User: What surface of the target does the binder cover?

Advisor: A largely hydrophobic patch of helices and adjoining loops on a putative transcriptional regulator from Actinomycetes. All structures and binding changes here are computed, not observed.

User: The target is: MTIIDRMSRRGYAAGMSGVIDETHPGADELRLSAVLAALSDPARLAAVRALAAVDEVACTELQQRAGLTIGRSTFSYHQRVLREAGVLQARVRGARRMLSLRRDDLDANFPGLLDAVLDTAAEKL

The starting design, a 92-residue minibinder, is: SLYSKEELRYLKFLAIVFLLIYAKRSGDEEVERRAAKEAKEVERMDDKEFDRYADELYRKYSEESLRGYREALYIFRYLMEYRDEIKRRRAQ

Computed backbone of the complex, before any changes:
């Protein structure tokens, strides 16, 4: 069994419509291996770098800011992987679904990790 | 080849993150500069170059030398475990 295989399991929260925040791990549930696997993909790194530049951004805007020319369903999959790993959170503000990095939770649990990831120049990896 | 494109990318990612976290936790500006340079070199490696580099990392760092750097130690372990797993599968 590989770390990658364990990280690929489906985990999105069906049936959570109507809540302000979509399902994600609590701060005490973050696992380093899950976070690393989520961040290792070039598309997900680009999304994280785009999120790092803002406090919050509409989900519909993040894909454009990250420069990703992938389909909407593929981007939704990547967003779900990041959320379920605990890298980002989603909340509803009126009619808009807003995304942000879980900076404080990541920094508290894994000091230096987010900064190191942002320094890796995601497109090269 | 020793690694698939995806495997090499993930291995390099783990190695680079390890170098940068270890250097940052040292609190030493010279160590940080060297780690940044080394990370750029890792980015350019092909699979054979990276494989030799991974062997060098294993020789340079030990659980004892990483004891005060828990996050770096965990990433180092994942790097070596994942690399070993890949090699076992390909030896079949």
């Amino acid at each position: 069994m590989t770390i990658i295989d364990r990280m690929s399991r489906r985990g999105y929260a069906a049936g959570m419509s109507g809540v302000i925040d979509e399902t994600h791990p609590g701060a005490d549930e973050l696992r380093l291996s899950a976070v690393l696997a989520a961040l290792s993909d070039p598309a997900r790194l680009a999304a994280v770098r785009a999120l790092a530049a803002v406090d919050e951004v509409a989900c519909t805007e993040l894909q454009q800011r990250a420069g990703l020319t992938i389909g909407r369903s593929t981007f939704s999959y990547h967003q779900r992987v990041l959320r379920e790993a605990g890298v980002l959170q989603a909340r509803v503000r009126g009619a808009r679904r807003m995304l942000s990095l879980r900076r404080d939770d990541l920094d508290a649990n894994f000091p230096g990790l987010l900064d190191a990831v942002l320094d890796t120049a995601a497109e090269k990896l | 080849s020793l690694y698939s494109k995806e495997e090499l990318r993930y291995l390099k990612f783990l190695a680079i993150v390890f170098l940068l976290i270890y250097a940052k936790r040292s609190g030493d500006e010279e160590v940080e500069r060297r780690a940044a340079k080394e990370a750029k070199e890792v980015e350019r490696m092909d699979d054979k170059e990276f494989d030799r580099y991974a062997d060098e990392l294993y020789r340079k760092y030990s659980e004892e030398s990483l004891r005060g750097y828990r996050e770096a130690l965990y990433i180092f372990r994942y790097l070596m475990e994942y690399r070993d797993e890949i090699k076992r599968r390909r030896a079949q």

Would you expect Tyr78Lys in the binder to destabilise the complex?

Advisor: Yes, the complex is likely destabilised. Tyr78, on the binder's fourth helix, rests against target Ile3 and Ser33. The lysine candidate has no reliable placement, perhaps because a flexible, charged chain replaces the ring poorly. The start remains the working design.

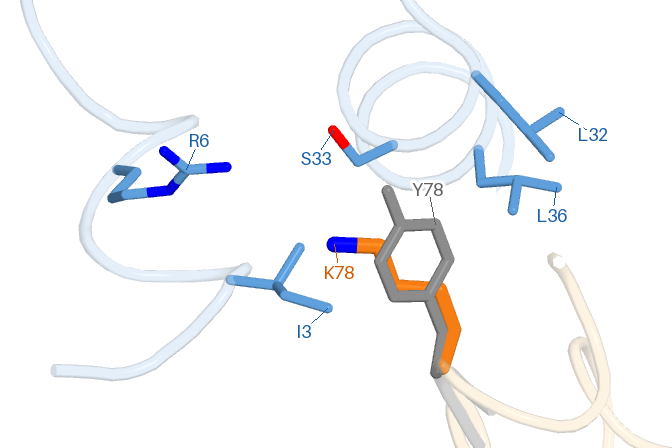
Tyr78Lys overlaid on the earlier pose near target Ile3 and Ser33, with the old side chain gray, the new orange and target residues blue. These views use one predicted model apiece and draw its polar contacts as dashes; the text counts only contacts that most of the models share.

User: Does binding rise after Tyr74Ala?

Advisor: Yes, it is predicted to rise. On that same helix, Tyr74 lies against target Leu32, which alanine only grazes. Reduced contact does not explain the gain, though the ring may have crowded the interface. This becomes the working design.

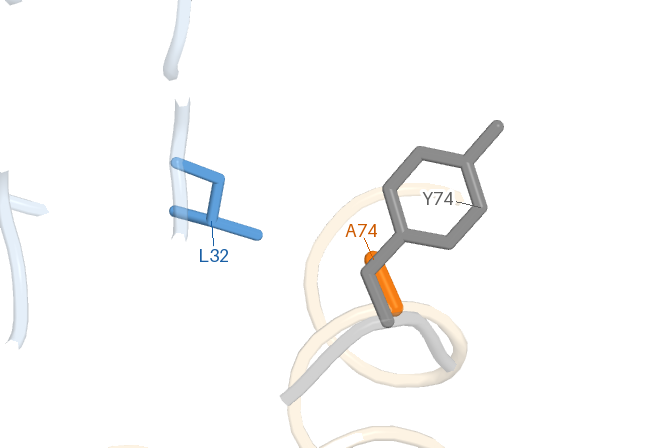
Tyr74Ala beside target Leu32.

User: With Phe13Val, is binding tightened or loosened?

Advisor: Greatly loosened, by the look of the prediction. Phe13, on the binder's first helix, spans target Leu36, Leu39, Ser40 and Val117. Valine is probably too short to do so, and no dependable complex emerges.

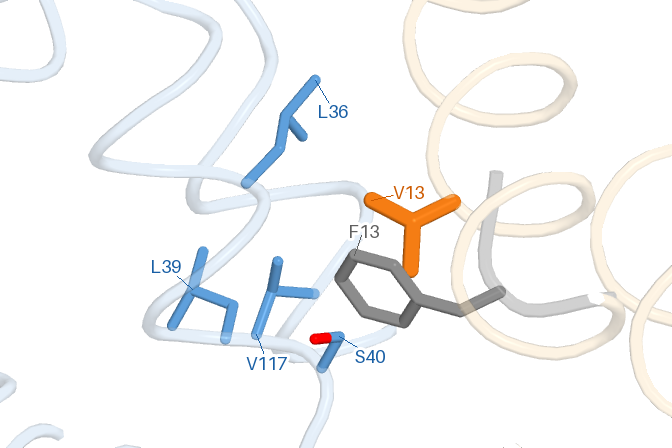
Phe13Val among target Leu36, Leu39, Ser40 and Val117.

User: How would you classify Phe13Ser with Leu14Arg and Lys40Leu?

Advisor: Strongly affinity-reducing in the model, with the binder's position uncertain. Binder Phe13 and Leu14 both cover target Leu36, so polar replacements plausibly strip away hydrophobic packing. Lys40, on the second helix, has no stable contact to lose.

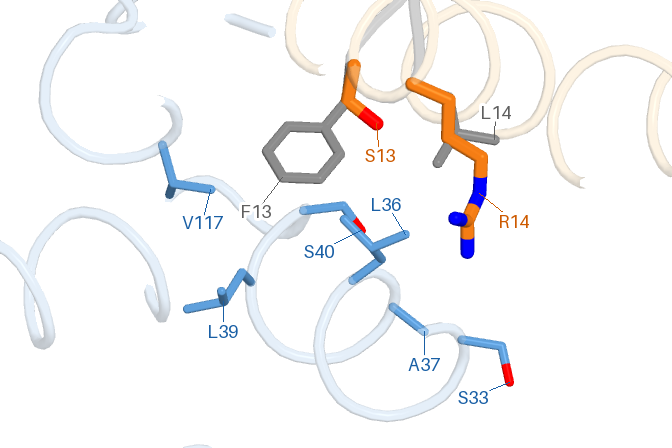
Phe13Ser and Leu14Arg overlaid on the earlier pose near target Leu36 and Leu39.

User: Is the candidate with Arg9Phe, Lys24Arg and Glu71Trp a poorer binder than the working design?

Advisor: Yes, a poorer predicted binder. Phe9 keeps target Pro42 and Leu125 while adding Ser40, Asp41 and Leu45. Arg24 retains the salt bridge to target Asp119 and adds Asp115 and Ala116. Trp71 adds target Asn109 to Phe110 and Pro111. These broader contacts leave the decline unexplained.

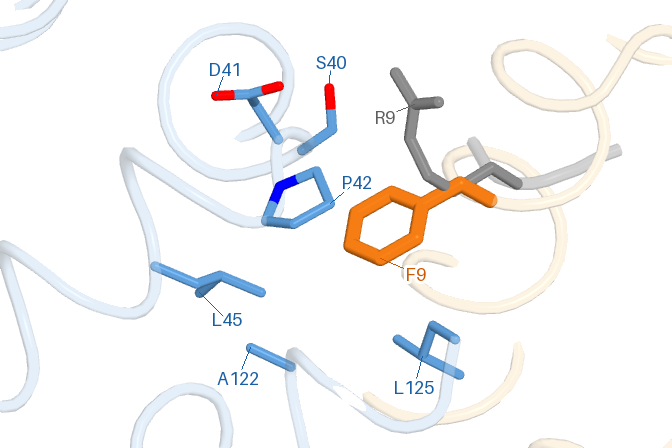
Arg9Phe near target Ser40, Pro42 and Leu45.

User: Would Tyr10Val, Leu14Met and Glu43Gln destabilise the complex?

Advisor: Yes, they likely would. Val10 keeps target Ser40 but loses Ala37, Met14 stays on Leu36, and Gln43 leaves Leu125 to brush Glu123. Binder Ile16 gains target Thr120, but Phe13 loses Leu36 and Lys24 its salt bridge, losses that may outweigh the gain.

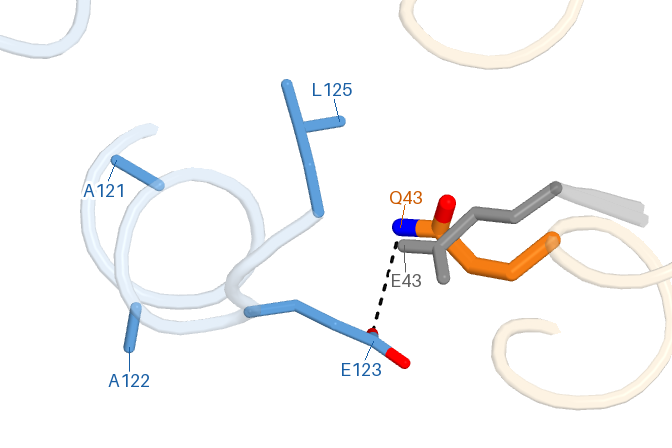
Glu43Gln near target Glu123 and Leu125.

User: Determine whether binding rises after Arg9Glu, Tyr10Leu and Phe13Gln.

Advisor: No, predicted binding falls sharply, and the docking becomes unreliable. The original residues cover target Pro42, Ala37 and Leu36, among others. Removing both rings and reversing a charge could disrupt that packing, but the effects cannot be separated.

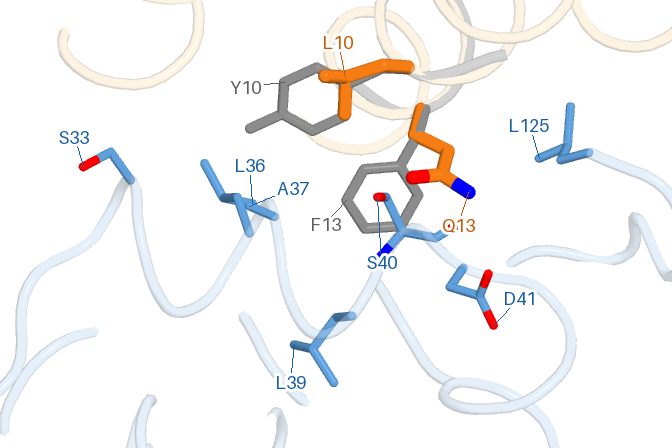
Phe13Gln and Tyr10Leu overlaid on the earlier pose near target Leu36, Ala37 and Ser40.

User: Do Lys40Trp, Glu43Val and Glu71Val tighten or loosen binding?

Advisor: They seem to loosen it greatly, with no trustworthy arrangement predicted. In the working design, Glu43 meets target Leu125, Glu71 meets Phe110 and Pro111, and Lys40 has no regular partner. Those contacts do not identify a cause.

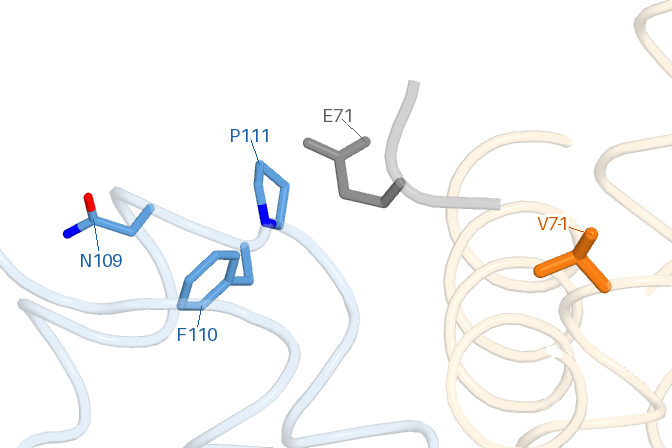
Glu71Val overlaid on the earlier pose near target Phe110 and Pro111.

User: Classify the combination of Tyr10Phe, Ala36Lys and Leu73Gly.

Advisor: Strongly affinity-enhancing, as computed. Phe10 keeps tyrosine's contacts with target Ala37 and Ser40, while binder positions 36 and 73 make no lasting contact before or after. Binder Ile16, Val17 and Lys40 now reach target Thr120, Val117 and Glu123, respectively, suggesting better seating overall. No single substitution can take the credit, and all three carry forward.

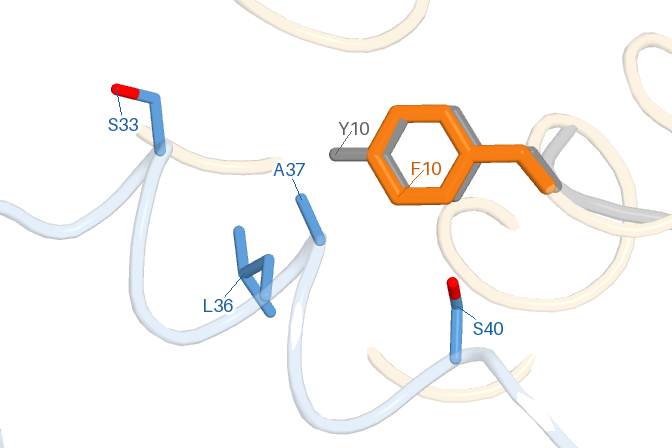
Tyr10Phe beside target Ala37 and Ser40.

User: Does Glu71Thr make a poorer binder?

Advisor: No, a better one in the prediction. Thr71 keeps target Phe110 but releases Pro111. Binder Ile75 gains target Leu36, while Lys24 loses Asp115. A small, uncharged side chain may suit this nonpolar loop better. Thr71 joins the working design.

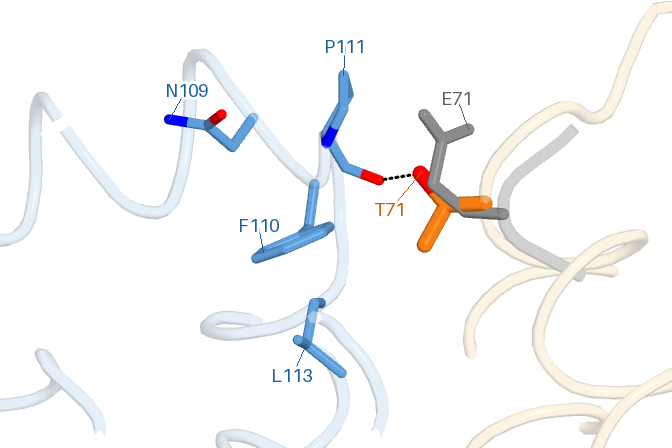
Glu71Thr beside target Phe110 and Pro111.

User: Would you expect Phe13Tyr, Ile21Ala and Lys40Val to destabilise the complex?

Advisor: Yes, it is likely much destabilised. Tyr13 keeps the ring's contacts and hydrogen-bonds to the backbone of target Leu36. However, Ala21 gives up target Gly112 and Leu113 and scarcely reaches Ala116, while Val40 loses a salt bridge to Glu123. Binder Glu43 and Ile75 also lose contacts, so blame cannot be assigned.

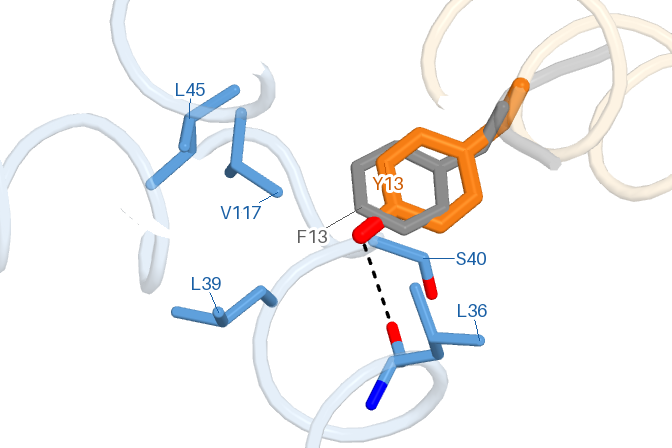
Phe13Tyr among target Leu36, Leu39 and Ser40.

User: Does binding rise after Phe13Gln alone?

Advisor: No, it is expected to fall steeply, with no credible binding position. A polar amide is probably a poor substitute for the ring against target Leu36, Leu39 and Ser40. This substitution could by itself account for the earlier decline with Arg9Glu and Tyr10Leu.

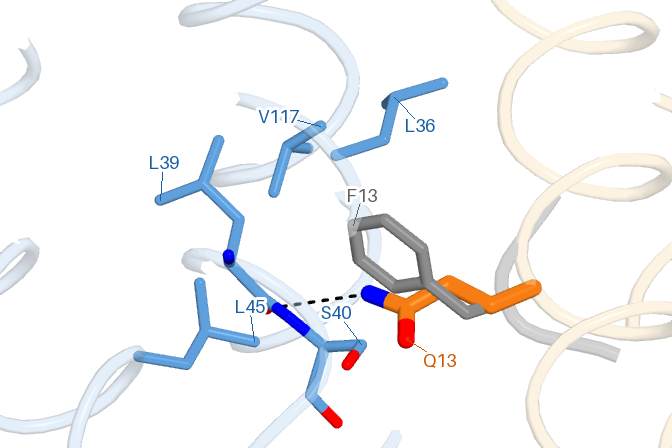
Phe13Gln among target Leu36, Leu39 and Ser40.

User: With Thr71Asp, is binding tightened or loosened?

Advisor: Loosened, going by the model. Asp71 still touches target Phe110, but binder Ile75 loses Leu36. Both aspartate and glutamate fare worse than threonine, suggesting that negative charge is unwelcome here.

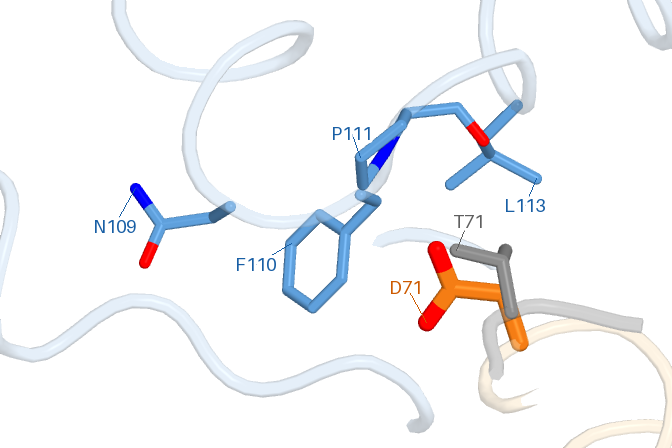
Thr71Asp beside target Phe110.

User: How would you classify Ile21Ala with Tyr58Arg and Ile75Val?

Advisor: Affinity-enhancing, by prediction. Ala21 again sheds target Gly112 and Leu113, Val75 shifts from Leu36 to Leu32, and position 58, on the third helix, still has no steady partner. Binder Leu20 gains target Thr120 and Lys24 gains Asp115 and Ala116, although Lys40 loses its salt bridge. Smaller side chains may let the helices settle differently. All three enter the working design.

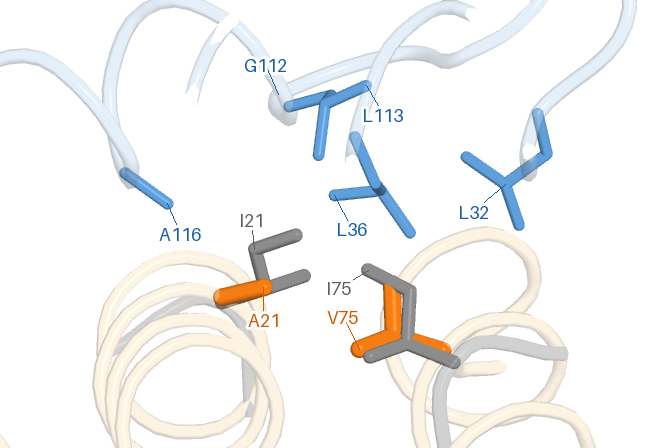
Ile75Val and Ile21Ala near target Leu32, Leu36 and Ala116.

User: Is the Leu20Ile candidate a poorer binder?

Advisor: No, it is predicted to be about equivalent. Both isomers lie against target Ala116, Asp119 and Thr120, so either shape seems to fit. Binder Lys36 gains target Asp119 without evident benefit, and Leu20 stays.

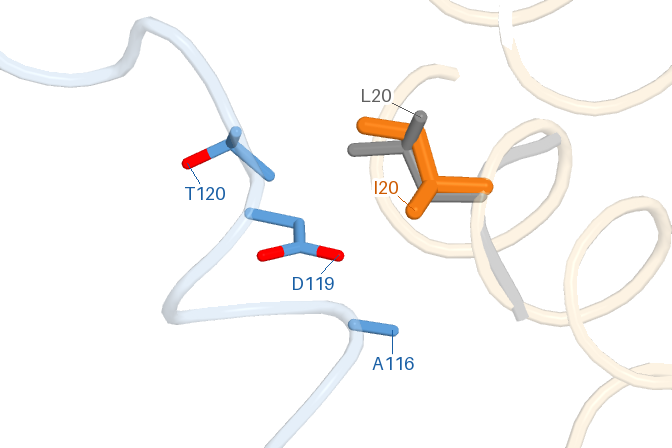
Leu20Ile beside target Ala116, Asp119 and Thr120.

User: Would Val17Phe destabilise the complex?

Advisor: Yes, likely by a large margin. Val17, on the binder's first helix, sits against target Val117. With phenylalanine the model finds no convincing fit, suggesting too little room for a ring.

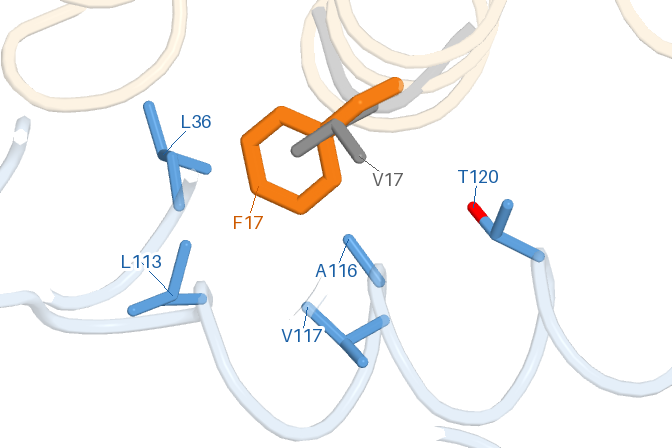
Val17Phe near target Leu113 and Val117.

User: Determine whether binding rises after Ile16Asp, Ala21Arg and Tyr78Arg.

Advisor: No, computed binding drops heavily, and the placement is doubtful. Charges replace Ile16 against target Thr120, Ala21 near Ala116, and Tyr78 against Ser33 and Leu36. Any of them could be costly to bury.

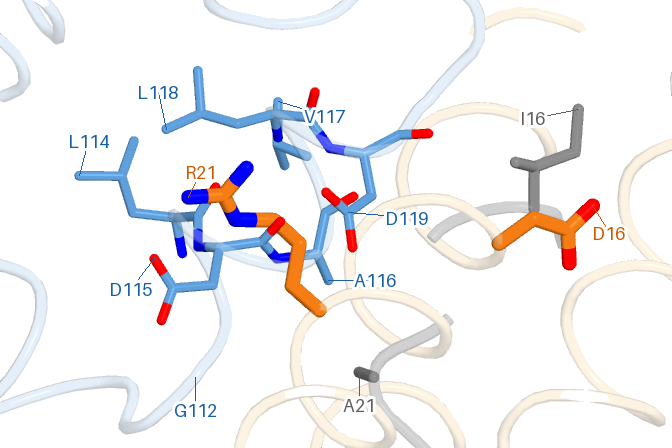
Ala21Arg and Ile16Asp overlaid on the earlier pose near target Ala116 and Asp119.

User: Which design is best overall?

Advisor: The one carrying Tyr10Phe, Ile21Ala, Ala36Lys, Tyr58Arg, Glu71Thr, Leu73Gly, Tyr74Ala and Ile75Val. It is predicted to bind far better than the start, with a confidently modelled interface.

Its sequence is: SLYSKEELRFLKFLAIVFLLAYAKRSGDEEVERRAKKEAKEVERMDDKEFDRYADELRRKYSEESLRGYRTAGAVFRYLMEYRDEIKRRRAQ

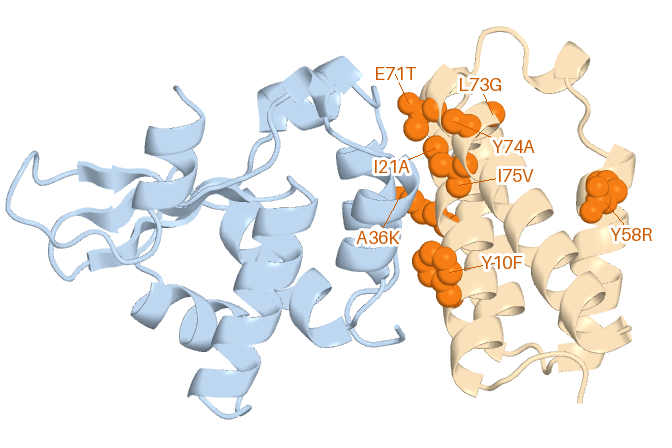
The final complex, with the target pale blue, the binder pale orange and side chains that differ from the start as orange spheres.

User: What does this target want from a binder?

Advisor: The predictions favor a hydrophobic face on the first helix. Binder Phe13 is central, covering target Leu36, Leu39, Ser40, Val117 and Leu125, with Phe10 and Leu14 also on Leu36. Further along, they favor compact Val17 against target Val117 and leucine or isoleucine at 20. Binder Ile16 rests on target Thr120, and Lys24 forms a salt bridge with Asp119.

On the fourth helix, they favor small Ala74, the Tyr78 ring over target Ser33 and Leu36, and uncharged Thr71, which in the final model hydrogen-bonds to the backbone of target Pro111. Binder Ala21 and Val75 are supported only as part of a group.

The predictions argue against small or polar residues at binder position 13, a bulky ring at 17, acids at 71 and positive charge at 78.